# Mutating a minibinder against an EnvC family protein

The target is a murein hydrolase activator of the EnvC family, from Gammaproteobacteria.

Target sequence: MQPFNASDRTRQGIRIRGRAGQTVTAVGDGQVVYSGGGLTGYGNLIIVKHNDQYLSVYGFNSRLLVAEGDQVKRGQAVAEVGQAVGGGGYLLHFEIRRDGTAVDPLRYLPSRS

Starting minibinder: DLPRRMSFQEFLRRMAEVMRRNVDNPEALRRFEAFYRQFINSGFGAEFSDPEEMIRTLYNMLRGAFGLSEEEARRVVRRFVEALAQ

Predicted complex (target, then binder):
Amino acid sequence: MQPFNASDRTRQGIRIRGRAGQTVTAVGDGQVVYSGGGLTGYGNLIIVKHNDQYLSVYGFNSRLLVAEGDQVKRGQAVAEVGQAVGGGGYLLHFEIRRDGTAVDPLRYLPSRS
Amino acid sequence: DLPRRMSFQEFLRRMAEVMRRNVDNPEALRRFEAFYRQFINSGFGAEFSDPEEMIRTLYNMLRGAFGLSEEEARRVVRRFVEALAQ
Repeated sequence: MQPFNASDRTRQGIRIRGRAGQTVTAVGDGQVVYSGGGLTGYGNLIIVKHNDQYLSVYGFNSRLLVAEGDQVKRGQAVAEVGQAVGGGGYLLHFEIRRDGTAVDPLRYLPSRS
Repeated sequence: DLPRRMSFQEFLRRMAEVMRRNVDNPEALRRFEAFYRQFINSGFGAEFSDPEEMIRTLYNMLRGAFGLSEEEARRVVRRFVEALAQ
């Protein structure tokens, strides 16, 4: 897993190893604000707004299962894991943003993981 | 001519200008402004590199995420494109 680094634009989140066909699930309830492949560096990308403070970002997907405007629930499948831009294995790029600023996603995950 | 590249933040800033001047839909503006406030000061460095993809994304966000009618969304897209041509 590539570690988070707030001052490094290539490390604004974490990279989680996966497998072909593995589902990507929403970390919390929210609304999809962006679902597309048009932004450089993220591949097929989803942005979910959870509330006025928190967004989550899911990059490197092979397939997008939701569209802008869709409401999602925690644990709902939103995408399938794809390959990182530039090759390599199957990875999920995952960010949490608080008030627009990337924060360490591990602080929002169970500590024993 | 449309720009070859546009950062996501500049895209949102330009969308804000057009929506504020051309949209009489308080709920859509409220939804947009809430998202815009969260994202405009971020370090999110992604860019559009294909103008057609950018325009499609604009329409989809306006209709899906912010709830504009088809007529409203088409008007915003037209004004957005017109502003880029200047």

All structures and outcomes here are computed predictions, plausible but not verified by measurement.

## 1. Phe39→Tyr + Phe48→Trp + Glu53→Ile + Phe66→Gly

This variant shows greatly reduced predicted binding compared with the starting design, our first baseline. In that design, binder Phe39 rests against target Ile47 and Leu55, Phe48 against target Gly38 and Leu39, Glu53 against target Gly38, and Phe66 against target Val33. The variant cannot be placed reliably, so there are no new contacts to inspect. Disturbing several aromatic contacts at once is a plausible cause, but no single mutation can be blamed.

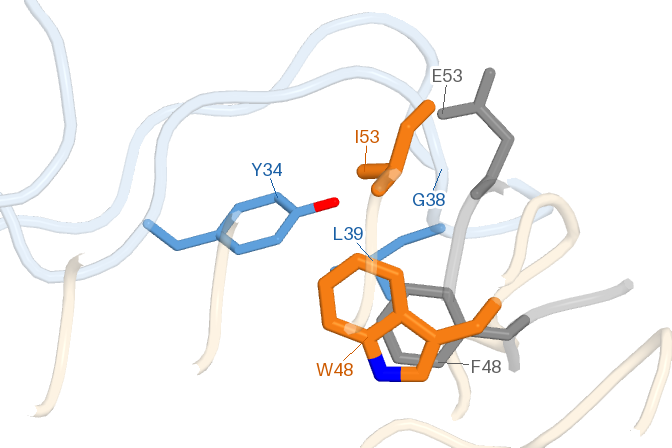
Phe48→Trp and Glu53→Ile near target Tyr34, Gly38 and Leu39, with old side chains gray, new ones orange and target residues blue. In every panel, a dashed line is a polar contact in that particular model; only those that persist from model to model count as bonds in the text.

## 2. Gly43→Ser + Phe48→Thr + Thr57→Met + Ala65→Leu

If these mutations go ahead, the baseline is expected to remain the better binder. Ser43 adds hydrogen bonds to target Gln12 and Arg97, Met57 reaches beyond target Tyr34 to Ser35, Gly36 and Glu68, and Leu65 stays on target Val33. However, Thr48 only grazes target Gly38 and Leu39, which the phenyl ring covered. Losing that cover may outweigh the additions.

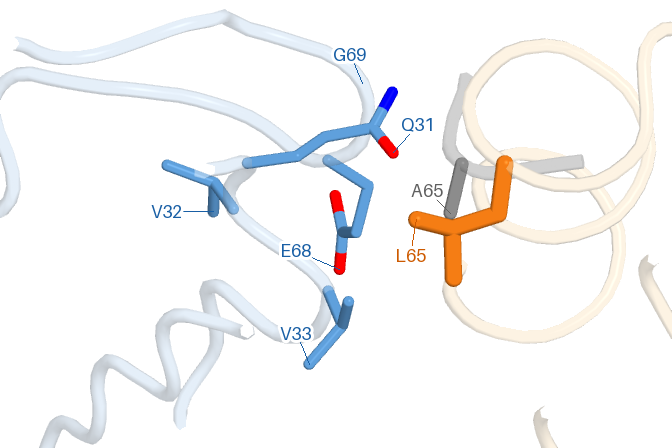
Ala65→Leu beside target Gln31, Val32, Val33, Glu68 and Gly69.

## 3. Thr57→Ala

Incorporating Thr57→Ala is predicted to boost affinity. Either side chain on helix 3 contacts target Tyr34, so the differences appear elsewhere: binder Arg56 gains a salt bridge to target Glu68 and a hydrogen bond to the target Ser35 backbone, while binder Phe8 reaches target Ile47. Alanine is smaller and suits a helix better than β-branched threonine, which may help the helix settle against the target. This becomes the baseline.

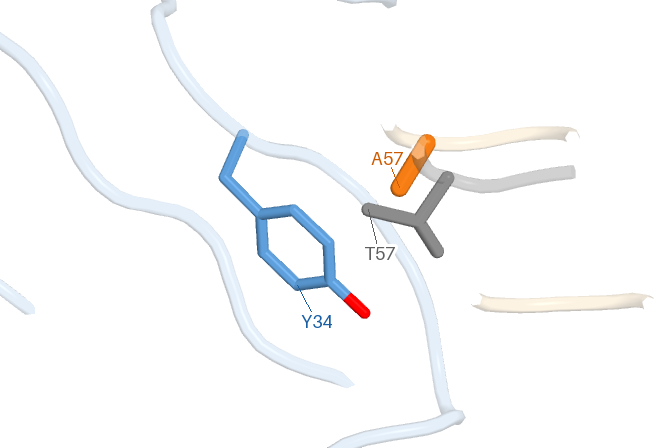
Thr57→Ala next to target Tyr34.

## 4. Phe8→Tyr + Gln38→Arg

The computed binding call for this pair is a large loss. On helix 1, Tyr8 keeps target Leu39 but loses Ile47. On helix 2, Arg38 forms a salt bridge with target Asp99 and bonds to the Asp52 backbone, but gives up glutamine's contact with target Leu55 and its bonds to the Asn51 and Gln53 backbones. Binder Phe35 also leaves Leu55, and binder Arg56 loses its salt bridge. The new charge pair apparently cannot repay these losses.

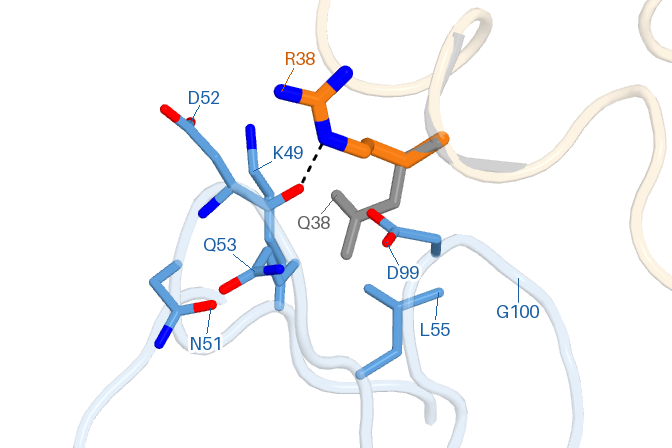
Gln38→Arg among target Asn51, Asp52, Gln53, Leu55 and Asp99.

## 5. Ala34→Gly

So here's the deal with Ala34→Gly: it is predicted to bind about the same. This helix 2 alanine only brushes target Lys49 and Asp52, and glycine still brushes Lys49. The methyl group seems to contribute little, and the baseline stays.

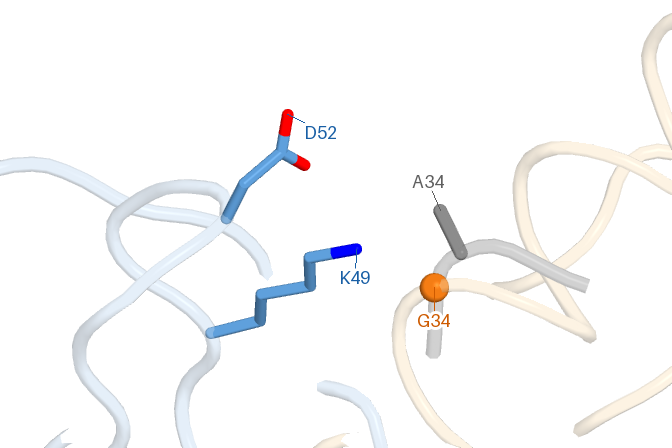
Ala34→Gly near target Lys49 and Asp52.

## 6. Arg31→Glu + Gln38→Asp + Phe44→Val + Asn60→Leu

This variant shows sharply reduced binding in the prediction. In the baseline, Arg31 skims target Lys49, Gln38 lies against target Asp52 and Leu55, Phe44 against target Tyr42 and Arg97, and Asn60 against target Glu68. No trustworthy bound arrangement emerges for the variant. Placing Asp38 near target Asp52 and Asp99 could cause repulsion, and valine offers less surface than a ring, but both explanations are guesses.

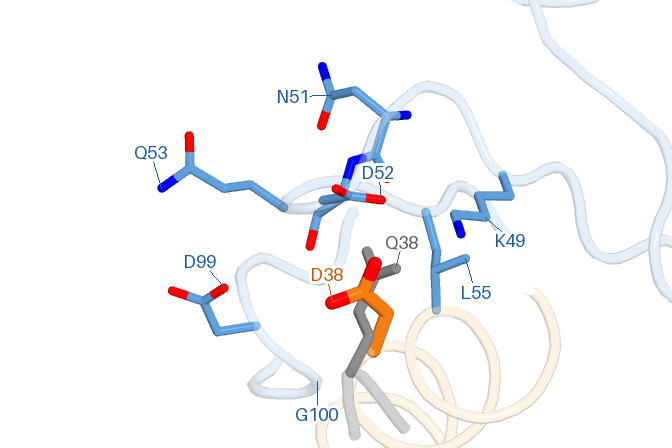
Gln38→Asp, with the variant laid onto the earlier design's pose, near target Asp52, Leu55 and Asp99.

## 7. Phe8→Tyr + Phe35→Glu

If this pair goes in, the baseline is predicted to stay ahead. Tyr8 again loses target Ile47. On helix 2, Phe35 spans target Val33 and Leu55, whereas Glu35 retains only Val33, and binder Ala65 slips off that valine. A carboxylate is probably costly on this greasy patch, although Tyr8 may share the blame.

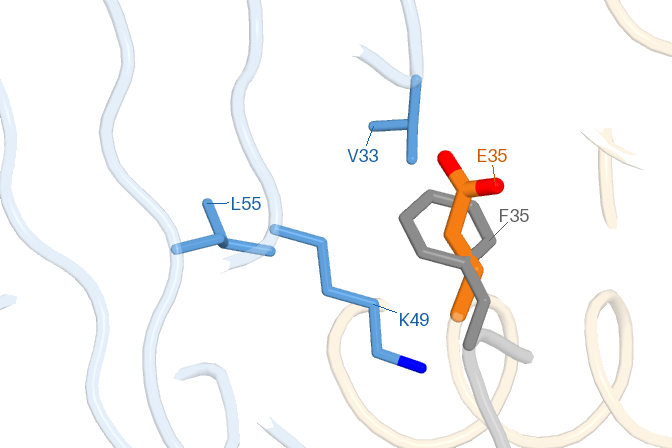
Phe35→Glu beside target Val33, Lys49 and Leu55.

## 8. Phe32→Leu + Ala34→Ser

Incorporating these helix 2 mutations raises predicted affinity. Where alanine made only glancing contact, Ser34 hydrogen-bonds to target Lys49 and Asp52, a good match for a hydroxyl that can both accept and donate. Binder Phe35 also picks up target Ile47. Binder position 32 has no lasting target contact either way, so serine is the more obvious explanation, though an indirect effect of Leu32 remains possible. Both carry forward into the baseline.

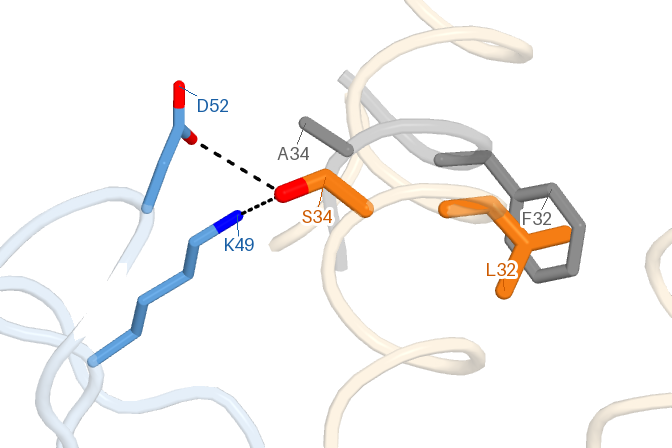
Ala34→Ser and Phe32→Leu, shown with target Lys49 and Asp52.

## 9. Phe35→Met + Phe44→Tyr

The predicted binding call here is a heavy loss. Met35 holds target Val33 but drops Ile47 and Leu55. In the binder's loop, Tyr44 hydrogen-bonds to target Glu95 instead of lying against Tyr42 and Arg97. Both substitutions look conservative, yet each sacrifices packing, which the new hydrogen bond apparently does not replace.

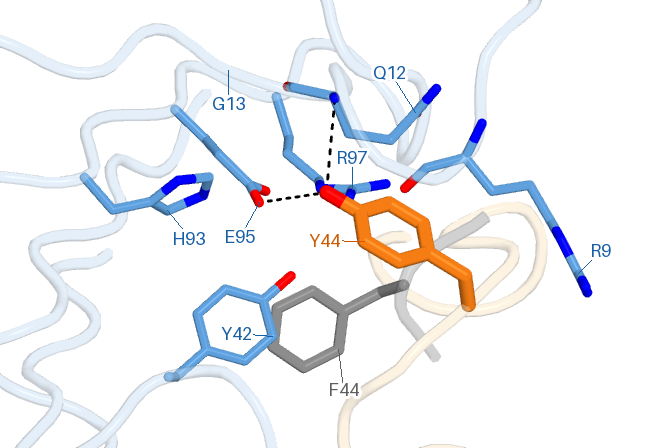
Phe44→Tyr, with the old binder laid onto the new pose, near target Tyr42, His93, Glu95 and Arg97.

## 10. Gln38→Tyr

Here's the deal with Gln38→Tyr: it binds worse in the prediction. In the current baseline, glutamine touches target Leu55 and bonds to the Gln53 backbone. Tyrosine keeps those, spreads over target Lys49, Asp52, Gln53, Tyr54 and Gly100, and adds hydrogen bonds to the target backbone. The contacts don't explain this result, a reminder that a busier interface need not be a better one.

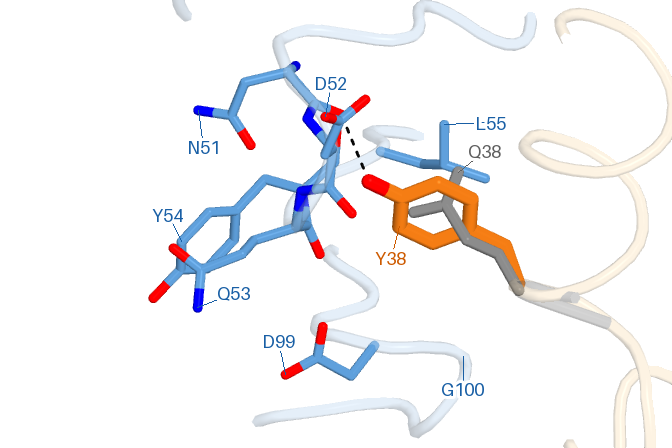
Gln38→Tyr among target Asn51, Asp52, Gln53, Tyr54 and Leu55.

## 11. Met15→Leu + Ser34→Glu + Gln38→Ala + Phe44→Leu

This variant shows much weaker modelled binding. Glu34 trades serine's hydrogen bonds for a salt bridge to target Lys49, but brings its negative charge close to target Asp52. Ala38 keeps target Leu55 without the Gln53 bond, and Leu44 retains target Tyr42 while exchanging Arg97 for Val57. Binder position 15 stays out of the interface. Repulsion and the missing ring are reasonable suspects, though neither is isolated.

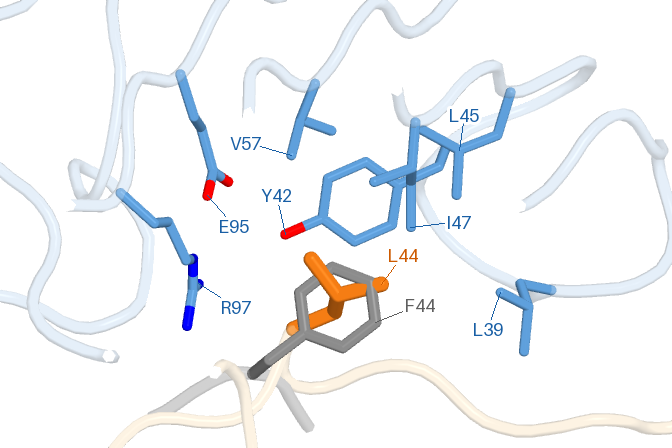
Phe44→Leu near target Tyr42, Val57 and Arg97.

## 12. Ala46→Gly + Glu53→Asp

If these go ahead, the baseline is expected to be roughly matched as a binder. In the loop, Gly46 loosens alanine's hold on target Leu39 and Tyr42. On helix 3, Asp53 keeps target Gly38 but loses the hydrogen bond to target Tyr34. Gains elsewhere may compensate, including binder Phe8 on target Tyr34 and binder Phe39 on target Ile47. Neither mutation is kept.

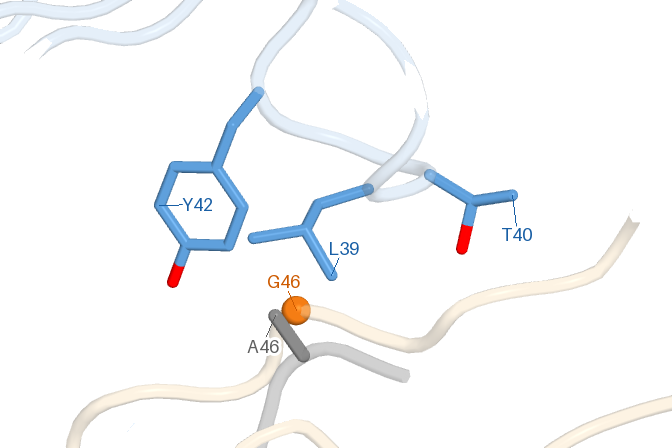
Ala46→Gly beside target Leu39, Thr40 and Tyr42.

## 13. Phe35→Glu + Phe48→Asp

Incorporating this pair is predicted to reduce affinity severely. Glu35 abandons target Val33, Ile47 and Leu55. Asp48 gives up the ring's packing against target Tyr34, Gly38 and Leu39, and neighboring binder Glu47 loses its backbone hydrogen bonds to target Thr40. These largely nonpolar surfaces probably cannot compensate a carboxylate for shedding its water.

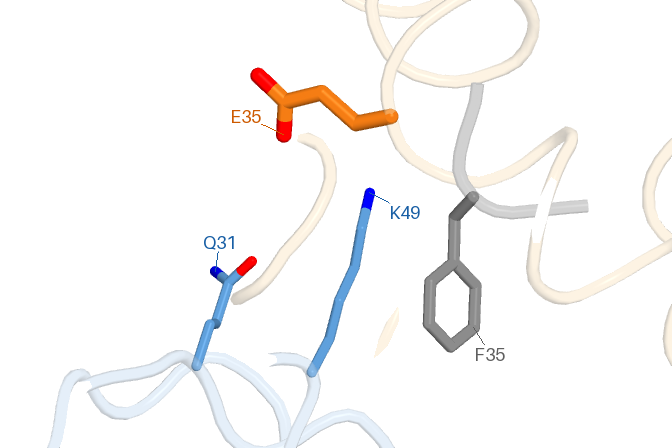
Phe35→Glu, with the old binder laid onto the new pose, near target Gln31 and Lys49.

## 14. Ala46→Phe + Ala65→Gln

The modelled binding call for these two is a large loss. Phe46 extends past target Leu39 and Tyr42 to Leu45 and Ile47, while binder Phe8 and Phe35 both lose Ile47, and Phe35 also loses target Leu55. On helix 3, Gln65 only skims target Val33, where alanine sat closely. The added bulk may displace neighbors that already fit.

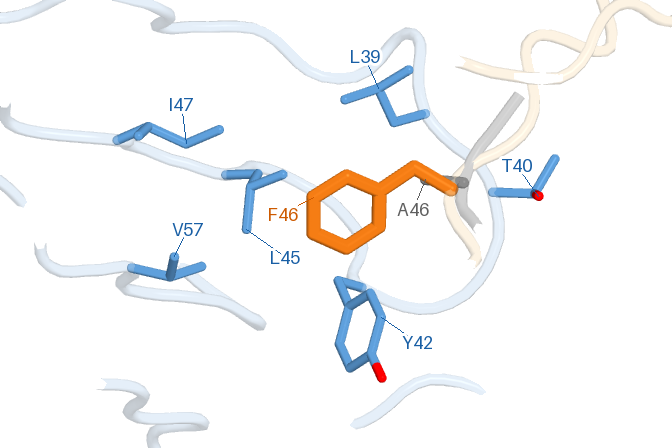
Ala46→Phe among target Leu39, Tyr42, Leu45 and Ile47.

## 15. Arg31→Lys

The deal with Arg31→Lys is that predicted binding stays about the same. Both helix 2 side chains are positive and hardly reach target Lys49, so there seems little to gain or lose. The baseline keeps arginine.

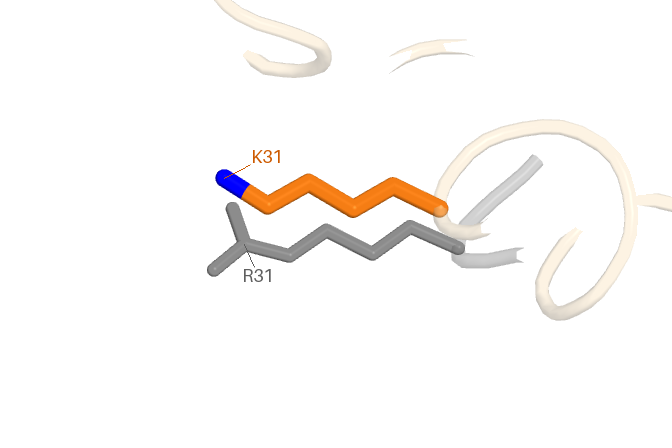
Arg31→Lys, with no target residue close enough to draw.

## 16. Phe48→His

The Phe48→His variant shows far weaker predicted binding. Histidine makes a backbone hydrogen bond to target Thr40 but loses the packing against target Tyr34, Gly38 and Leu39. Binder Ala46 also leaves target Leu39 and Tyr42, although binder Met54 now meets target Tyr34 and Leu39. As a lone mutation, this is the clearest sign that the loop depends on phenylalanine here, probably for its nonpolar face and its shape.

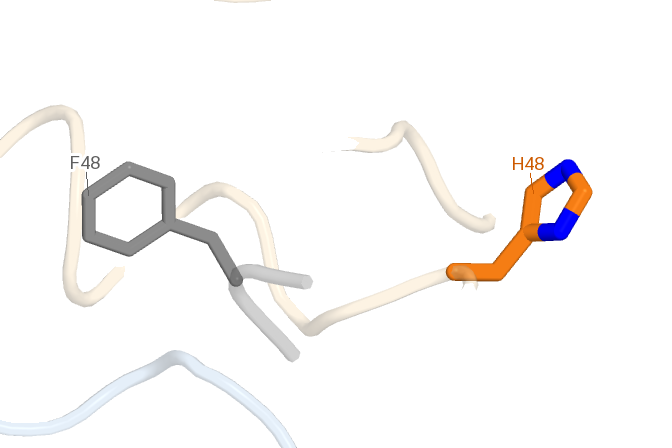
Phe48→His, with the old binder laid onto the new pose and no target residue close enough to draw.

## 17. Asp1→Ser + Gln9→Ala + Ala16→Leu + Gln38→Leu

If these mutations go ahead, the baseline is predicted to be outperformed. Leu38 gives up the hydrogen bond to the target Gln53 backbone, keeps Leu55, and nestles against target Lys49, Gln53 and Asp99, while binder Ser42 loses target Gly100. A medium-sized nonpolar side chain may fit this site better than glutamine or bulky tyrosine. Binder positions 1, 9 and 16 make no persistent target contact, but could affect the fold, so Leu38 cannot take sole credit. All four are kept.

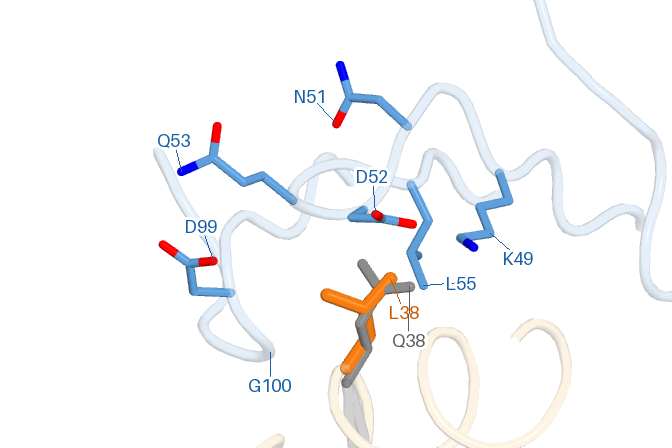
Gln38→Leu among target Lys49, Gln53, Leu55 and Asp99.

## What this target wants

The best design overall is variant 17, predicted to bind far better than the start, with a confidently modelled interface. It carries Asp1→Ser + Gln9→Ala + Ala16→Leu + Phe32→Leu + Ala34→Ser + Gln38→Leu + Thr57→Ala.

Final sequence: SLPRRMSFAEFLRRMLEVMRRNVDNPEALRRLESFYRLFINSGFGAEFSDPEEMIRALYNMLRGAFGLSEEEARRVVRRFVEALAQ

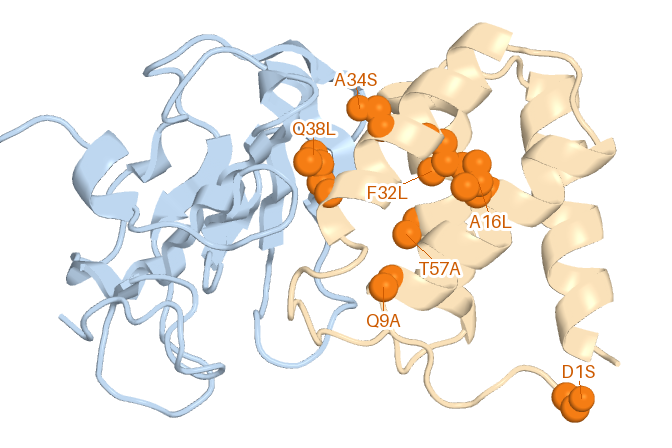
The final complex, with the target pale blue, the binder pale orange and side chains that differ from the start as orange spheres.

The predictions favor nonpolar cover over the target's strand residues Val33, Ile47 and Leu55, supplied by binder Phe8, Phe35, Phe39, Met61, Ala65 and Phe66. In the binder's loop, they favor Phe44 against target Tyr42 and Arg97, the Glu47 backbone bonded to target Thr40, and, most clearly, Phe48 against target Tyr34, Gly38 and Leu39.

Around that core, they favor modest binder side chains: alanine at 57, a small hydrogen-bonding serine at 34, leucine at 38, and small residues at 46 and 65. Of these, only Ala57 is supported by a mutation made alone.

They disfavor polar or charged replacements for the binder's interface phenylalanines, acids near target Asp52, and tyrosine or arginine at binder position 38, although much of that evidence comes from combined mutations. Above all, they argue against giving up existing aromatic packing for a new hydrogen bond or salt bridge.